# Side-chain substitutions in a minibinder against a bacterial nucleotidyltransferase domain

This site on a bacterial nucleotidyltransferase domain-containing protein posed a mixed chemical problem. Aromatic and aliphatic side chains lay among acidic and basic ones, so a binder had to cover nonpolar surface while also satisfying charges and backbone polar groups.

Target sequence: MVERLRARLPELLRVLPVRLAVLFGSYAKGTYTVASDVDLLVVYAGRPREDVFAVVKKVMALRGLEPHVYSEGEYLAVKPTIDRMIEGGVVLLRDTGNDPDQEGRPPAATAPAG

Starting binder, 76 residues: QKEAIEFVKKIFEEMEKAAEEGIDFLRPFRKDAAYLLEDLEEEIGNEEKFKEALAAAQILLSKSYRMYLYSIKNAQ

Structure prediction before any mutation:
């Protein structure tokens, strides 16, 4: 399970700036069955998005995935509770953010002088 | 404080009922909601911590409502 999730995370990162991904619940505890849900915490950078659950489900392409998806701001507000819920989980991704602020593709003719 | 807990419980019960009716994105939030309610009940009598737990519950409720509106728009 961990290997399958880690194999798909690069694809998710192409469309969602994930900062934290944690596998928790029965799969993290080894108590799962074939019918068990796959509980995955996903924390992403930026403002809250209404489409994010559908995006994660589509990109991860995993039957029984139960994504618990929060923006960083939402996660900070619920952090004490959520950290208790995911206790003992497997951290799949932890990104401290090393991206440049200006990733846009501007026209070269308008580059500022200073 | 007890009145705020009853209000939050009622809304979370509506979320649980909706998840049982097949609203897929609400299924993981049932677990999150249960954890938040436990925090609210444990912090009765501690105004500062109860206020923090209530704010967390309001974040989940607001998030769930916006995602619900999105799902209605895209369920056609």
């Amino acid at each position: 399970m961990v290997e399958r999730l880690r194999a798909r995370l690069p694809e998710l990162l192409r469309v969602l700036p994930v900062r934290l991904a944690v596998l928790f619940g029965s799969y993290a505890k080894g108590t799962y069955t074939v019918a068990s849900d796959v509980d995955l915490l996903v924390v992403y950078a930026g403002r809250p998005r209404e489409d994010v659950f559908a995006v994660v489900k589509k990109v991860m392409a995993l039957r029984g995935l139960e994504p618990h998806v929060y923006s960083e701001g939402e996660y900070l507000a619920v952090k004490p509770t959520i950290d208790r819920m995911i206790e003992g989980g497997v951290v799949l991704l932890r990104d401290t953010g090393n991206d440049p602020d200006q990733e846009g593709r501007p026209p070269a003719a308008t580059a500022p002088a200073g | 404080q007890k009145e705020a807990i009853e209000f939050v419980k009622k809304i979370f019960e509506e979320m649980e009922k909706a998840a049982e009716e097949g609203i897929d994105f609400l299924r993981p939030f049932r677990k999150d909601a249960a954890y938040l309610l436990e925090d609210l009940e444990e912090e009765i009598g501690n105004e500062e911590k109860f206020k923090e737990a209530l704010a967390a519950a309001q974040i989940l409720l607001s998030k769930s409502y916006r995602m619900y509106l999105y799902s209605i728009k895209n369920a056609q």

All structures and binding effects described here came from computation rather than measurement. Substitutions were made in the binder, and each variant was compared with the current lead, initially the starting design.

## 1. Positions 67 and 73

M to Y at position 67, with K to R at position 73, scored above the starting design and became the current lead. In helix 3, M67 had touched only target F53, whereas Y67 also reached target V52 and hydrogen-bonded to the V69 backbone. R73 added a salt bridge to target E50. Either substitution could have contributed.

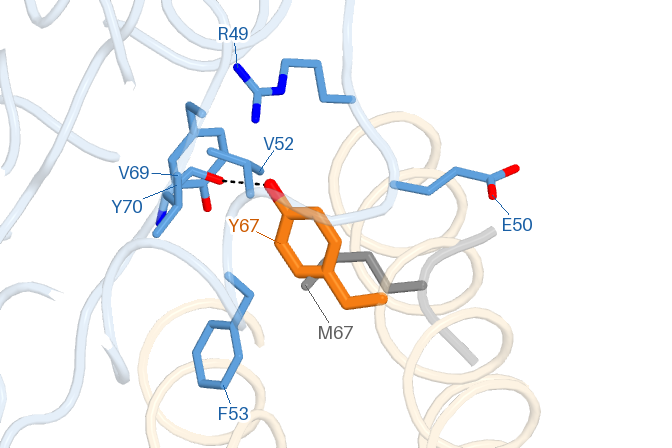
M to Y at position 67 near target V52, F53 and V69, with the old side chain gray, the new one orange and target residues blue. In every panel, a dashed line is a polar contact in that particular model; the discussion ignores those that don't recur across predictions.

## 2. Position 28

P to S at position 28 ranked level with the current lead and was not retained. In helix 2, serine gave up proline's contact with target F53 but hydrogen-bonded to target E66 and the P67 backbone, apparently an even trade.

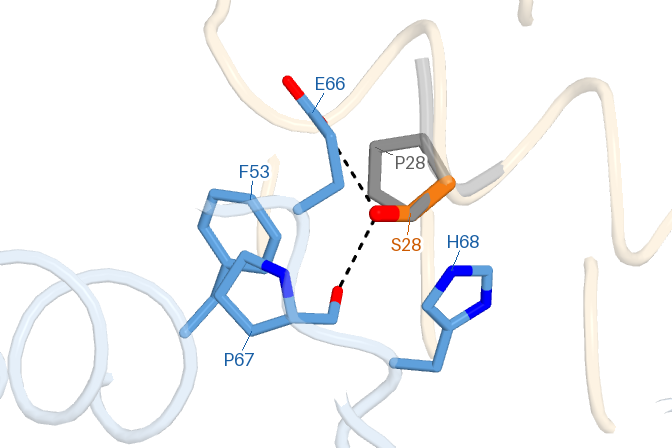
P to S at position 28, with target F53, E66, P67 and H68.

## 3. Positions 2, 27 and 59

K to E at position 2, R to K at position 27 and I to V at position 59 together scored about the same, leaving the current lead in place. Position 2 lay outside the interface. K27 lost arginine's salt bridges to target D37 and E66, while the smaller V59 still met target E74, A77 and V78.

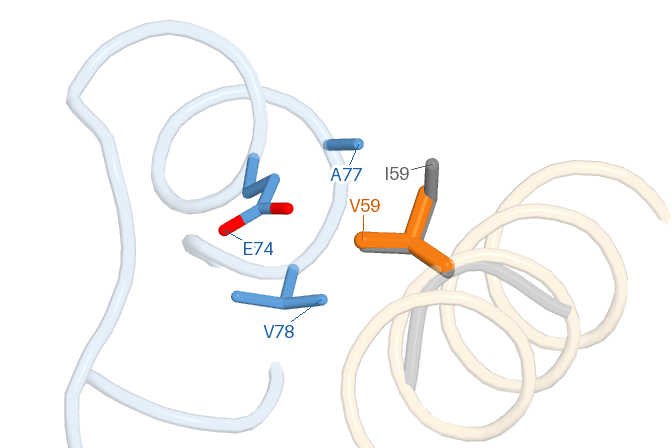
I to V at position 59, with target E74, A77 and V78.

## 4. Positions 27 and 28

Pairing R to K at position 27 with P to S at position 28 left the ranking essentially unchanged, and neither was kept. Here K27 preserved the salt bridge to target D37, though not to E66, and S28 again bonded to the target P67 backbone.

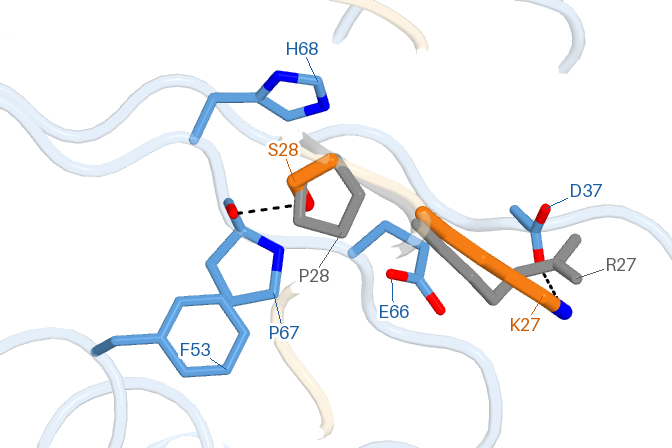
R to K at position 27 and P to S at position 28, with target D37, F53, E66, P67 and H68.

## 5. Positions 28, 39 and 66

P to H at position 28, D to W at position 39 and R to S at position 66 ranked lower. H28 hydrogen-bonded to target E66 and H68. However, W39 exchanged aspartate's bonds to target T81 and R84 for contact with P80, and S66 lost the salt bridge to target E74. Removing these charged partners may have outweighed the gains.

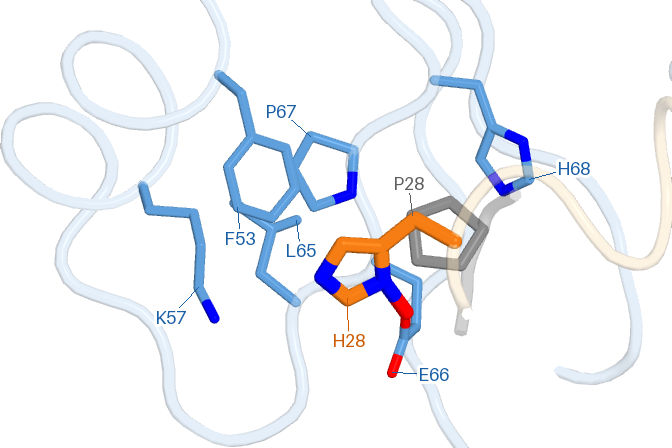
P to H at position 28, with target F53, K57, E66, P67 and H68.

## 6. Positions 27, 59 and 73

R to Q at position 27, I to Y at position 59 and R to Y at position 73 were together expected to hurt. The neutral replacements at 27 and 73 removed salt bridges to target D37, E66 and E50, and the bulkier Y59 no longer met target V78. Any of these losses could have mattered.

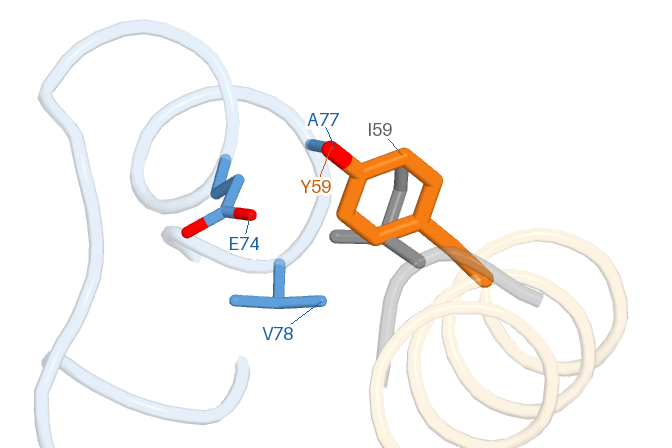
I to Y at position 59, with target E74, A77 and V78.

## 7. Positions 27, 42 and 53

R to K at position 27, E to R at position 42 and A to L at position 53 ranked higher, and all three entered the current lead. K27 kept only the target D37 salt bridge, R42 placed a like charge near target R84, and L53 just grazed target T81. These contacts did not explain the gain.

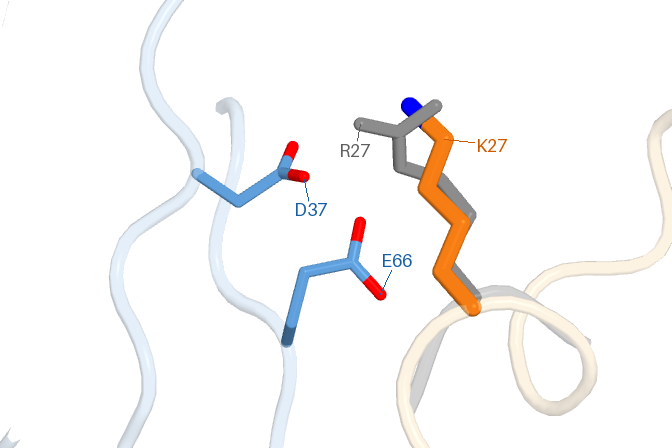
R to K at position 27, with target D37 and E66.

## 8. Position 25

F to M at position 25 scored on a par with the current lead and was set aside. Methionine lay against target F53 as phenylalanine had, suggesting that an aromatic ring was unnecessary there.

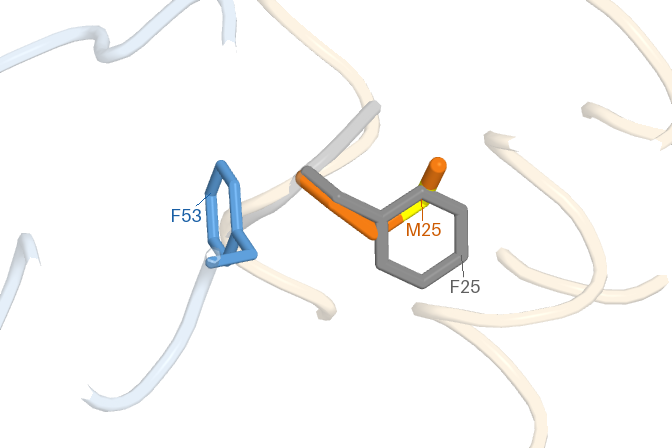
F to M at position 25, with target F53.

## 9. Positions 25, 35 and 66

F to L at position 25, Y to R at position 35 and R to G at position 66 scored far below the current lead. L25 still met target F53. R35 lost tyrosine's side-chain contact and backbone hydrogen bond with target R84, plausibly through charge repulsion. G66 removed the salt bridge to target E74 and may have loosened helix 3, since glycine favors helices poorly.

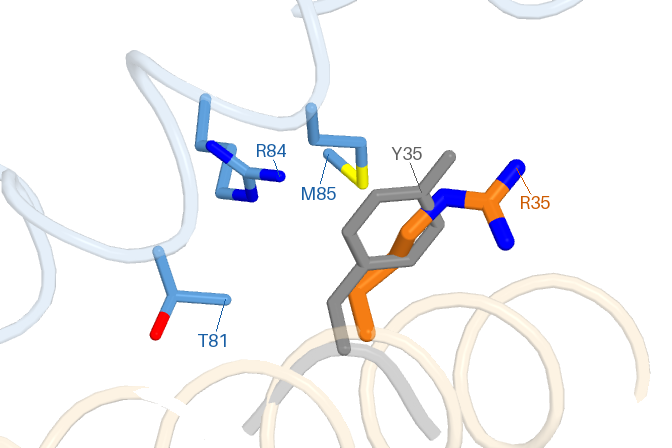
Y to R at position 35, with target T81, R84 and M85.

## 10. Position 42

With R to H at position 42, the ranking hardly moved, and arginine stayed. Histidine removed the like charge near target R84 without making a lasting contact, so that repulsion apparently cost little.

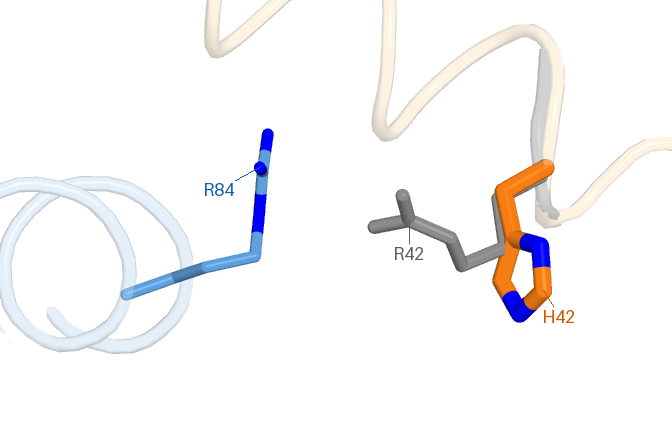
R to H at position 42, with target R84.

## 11. Positions 32 and 71

D to E at position 32, with S to N at position 71, ranked lower. E32 kept the hydrogen bonds to target H68 and Y70, and position 71 remained out of contact. Binder K27 lost its salt bridge to target D37, so the longer acid may have shifted helix 2, although it was not tested alone.

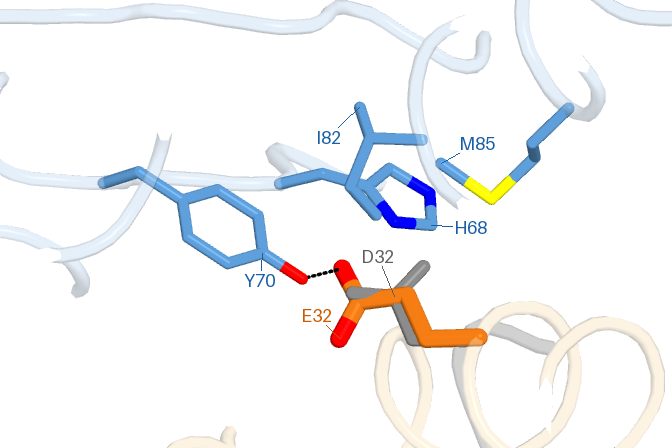
D to E at position 32, with target H68, Y70, I82 and M85.

## 12. Positions 24, 60 and 63

D to H at position 24, L to M at position 60 and K to P at position 63 ranked far lower, and the binder could not be reliably placed on the target. D24 had paired with target K57, L60 had brushed target Y70, and K63 had bonded to the target V69 backbone. Proline cannot donate that bond and may also have distorted helix 3.

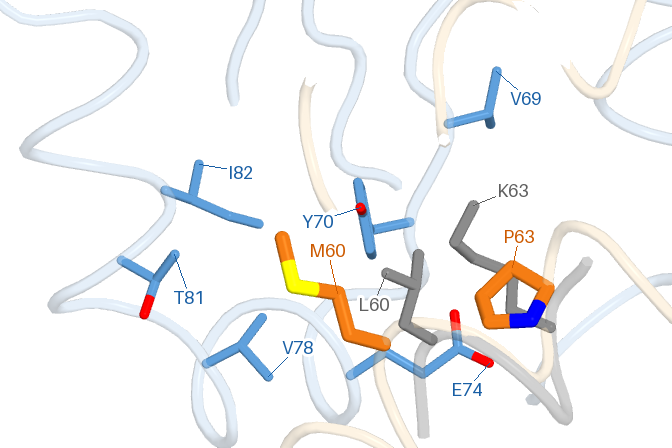
K to P at position 63 and L to M at position 60, with target V69, Y70, E74 and V78.

## 13. Position 60

L to G at position 60 was expected to hurt severely. Leucine had made only marginal contact with target Y70, and glycine made none that persisted. The distant binder D24 also lost close contact with target F53 and K57, suggesting that L60 supported the binder's shape.

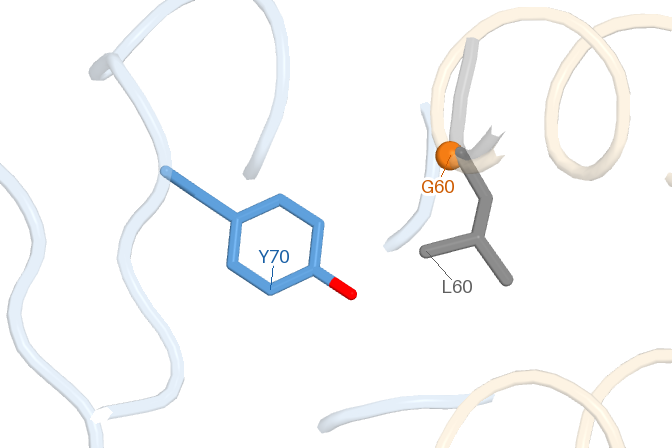
L to G at position 60, with target Y70.

## 14. Position 25

F to L at position 25, now alone, scored above the current lead and was adopted. Leucine kept the contact with target F53, and binder Y67 gained one with target V69. Methionine had done the same without benefit, so contacts alone did not explain the difference. The result pointed to positions 35 or 66 as the likelier problem in variant 9.

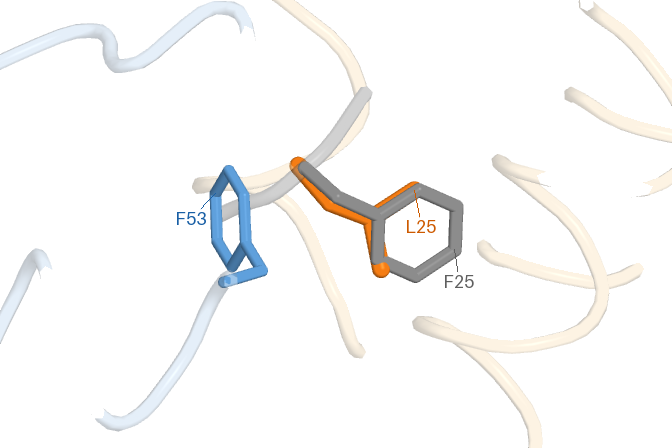
F to L at position 25, with target F53.

## 15. Positions 28, 36 and 64

P to S at position 28, L to M at position 36 and S to A at position 64 scored below the current lead. S28 traded contact with target F53 and E66 for the P67 backbone bond, and M36 extended from target T81 to V78. Position 64 stayed out of contact. Binder D24 approached the like-charged target E66, a possible penalty.

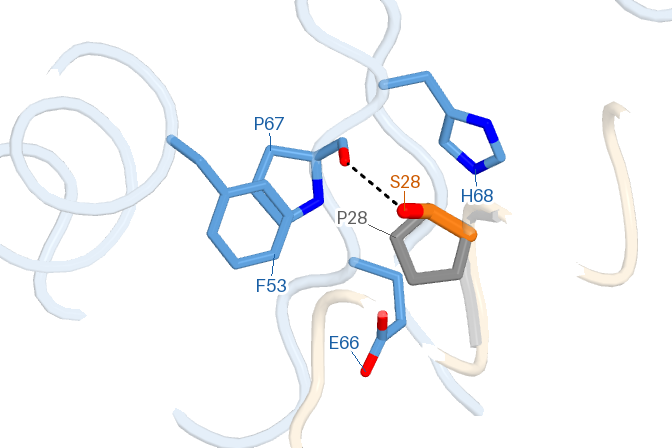
P to S at position 28, with target F53, E66, P67 and H68.

## 16. Positions 22, 28 and 36

G to D at position 22, P to S at position 28 and L to M at position 36 were expected to help and formed the new current lead. In the loop before helix 2, D22 gained a salt bridge to target K57. S28 hydrogen-bonded to target H68 and the P67 backbone, and M36 again reached target V78. Since variant 15 shared the last two substitutions, the difference probably came from adding D22, keeping S64, or both.

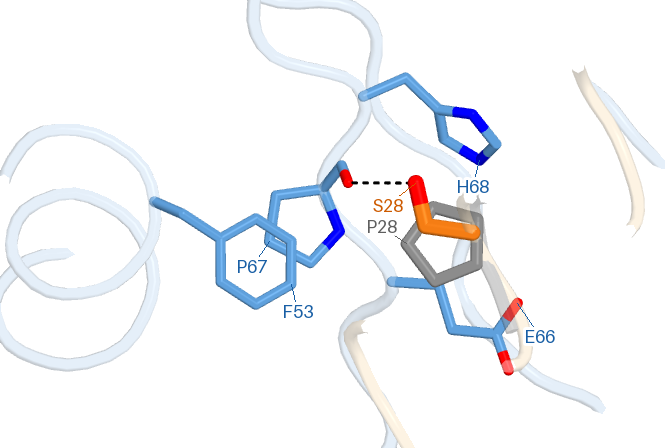
P to S at position 28, with target F53, E66, P67 and H68.

## 17. Positions 28, 70 and 73

S to Y at position 28, Y to H at position 70 and R to I at position 73 ranked far lower. Y28 touched target F53 but lost serine's hydrogen bonds, H70 no longer reached target A54, and I73 could not pair with target E50. The losses on both helices probably added up.

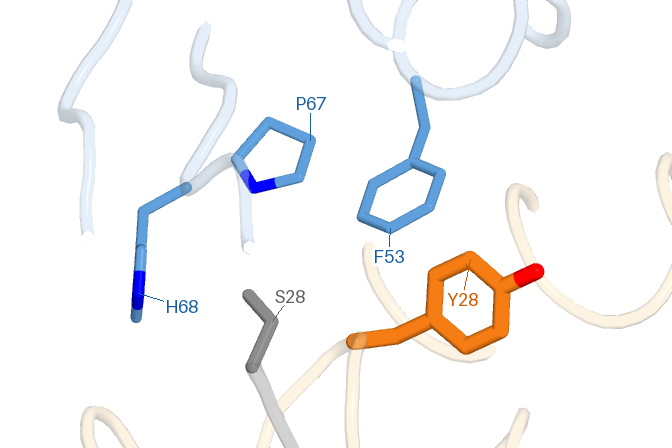
S to Y at position 28, with target F53, P67 and H68.

## 18. Positions 2 and 46

K to E at position 2, with N to D at position 46, made no appreciable difference to the ranking and was not retained. Neither position engaged the target before or after.

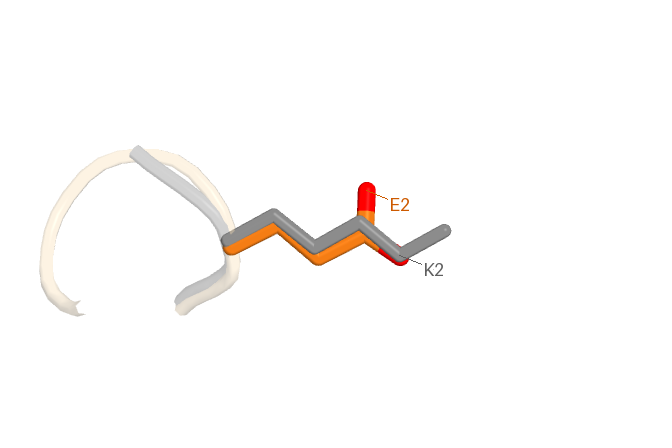
K to E at position 2, with no target residue near enough to draw.

## 19. Positions 26 and 43

L to Q at position 26, with E to D at position 43, scored below the current lead. Neither helix 2 position had a stable target contact, leaving the drop unexplained by the interface. Losing a hydrophobic leucine or introducing helix-disfavoring aspartate may have unsettled the fold.

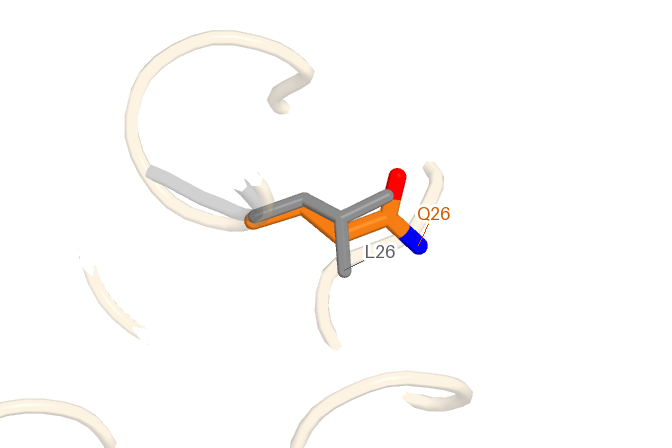
L to Q at position 26, with no target residue near enough to draw.

## What the predictions favored

Variant 16 was the best overall, ranking far higher than the starting design, with a confidently predicted interface.

Final binder: QKEAIEFVKKIFEEMEKAAEEDIDLLKSFRKDAAYMLEDLEREIGNEEKFKELLAAAQILLSKSYRYYLYSIRNAQ

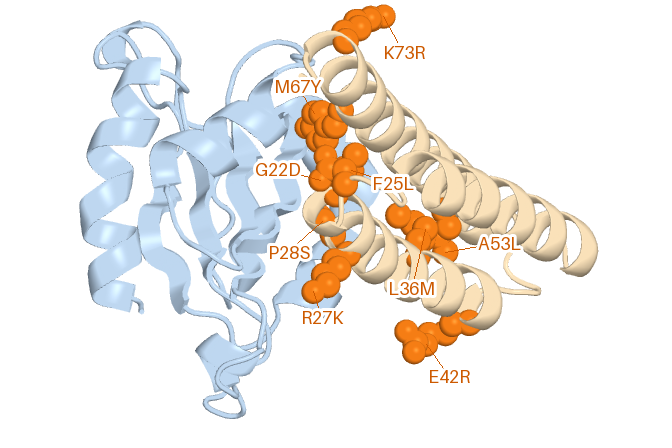
The final complex, with the target pale blue, the binder pale orange and side chains that differ from the start as orange spheres.

The predictions favored nonpolar contact around target F53, from binder L25 and Y67, and around target V78, from binder M36, A56 and I59. Binder Y35 covered target R84 and M85, and binder Y70 covered target E50, D51 and A54. Hydrogen bonds ran from binder K63 and Y67 to the target V69 backbone, from the small S28 to target P67 and H68, and from D32 to target H68 and Y70.

Complementary charges surrounded these contacts. Binder acids at 22 and 24 faced target K57, and those at 38 and 39 faced target R84. Binder bases at 27, 31, 66 and 73 met target D37, D39, E74 and E50, respectively.

Variants that removed the charge at binder 39, 66 or 73, or put proline at 63, ranked lower, although always alongside other substitutions. The clearest single change to avoid was glycine at 60, where the predictions favored keeping leucine despite its minimal contact with the target.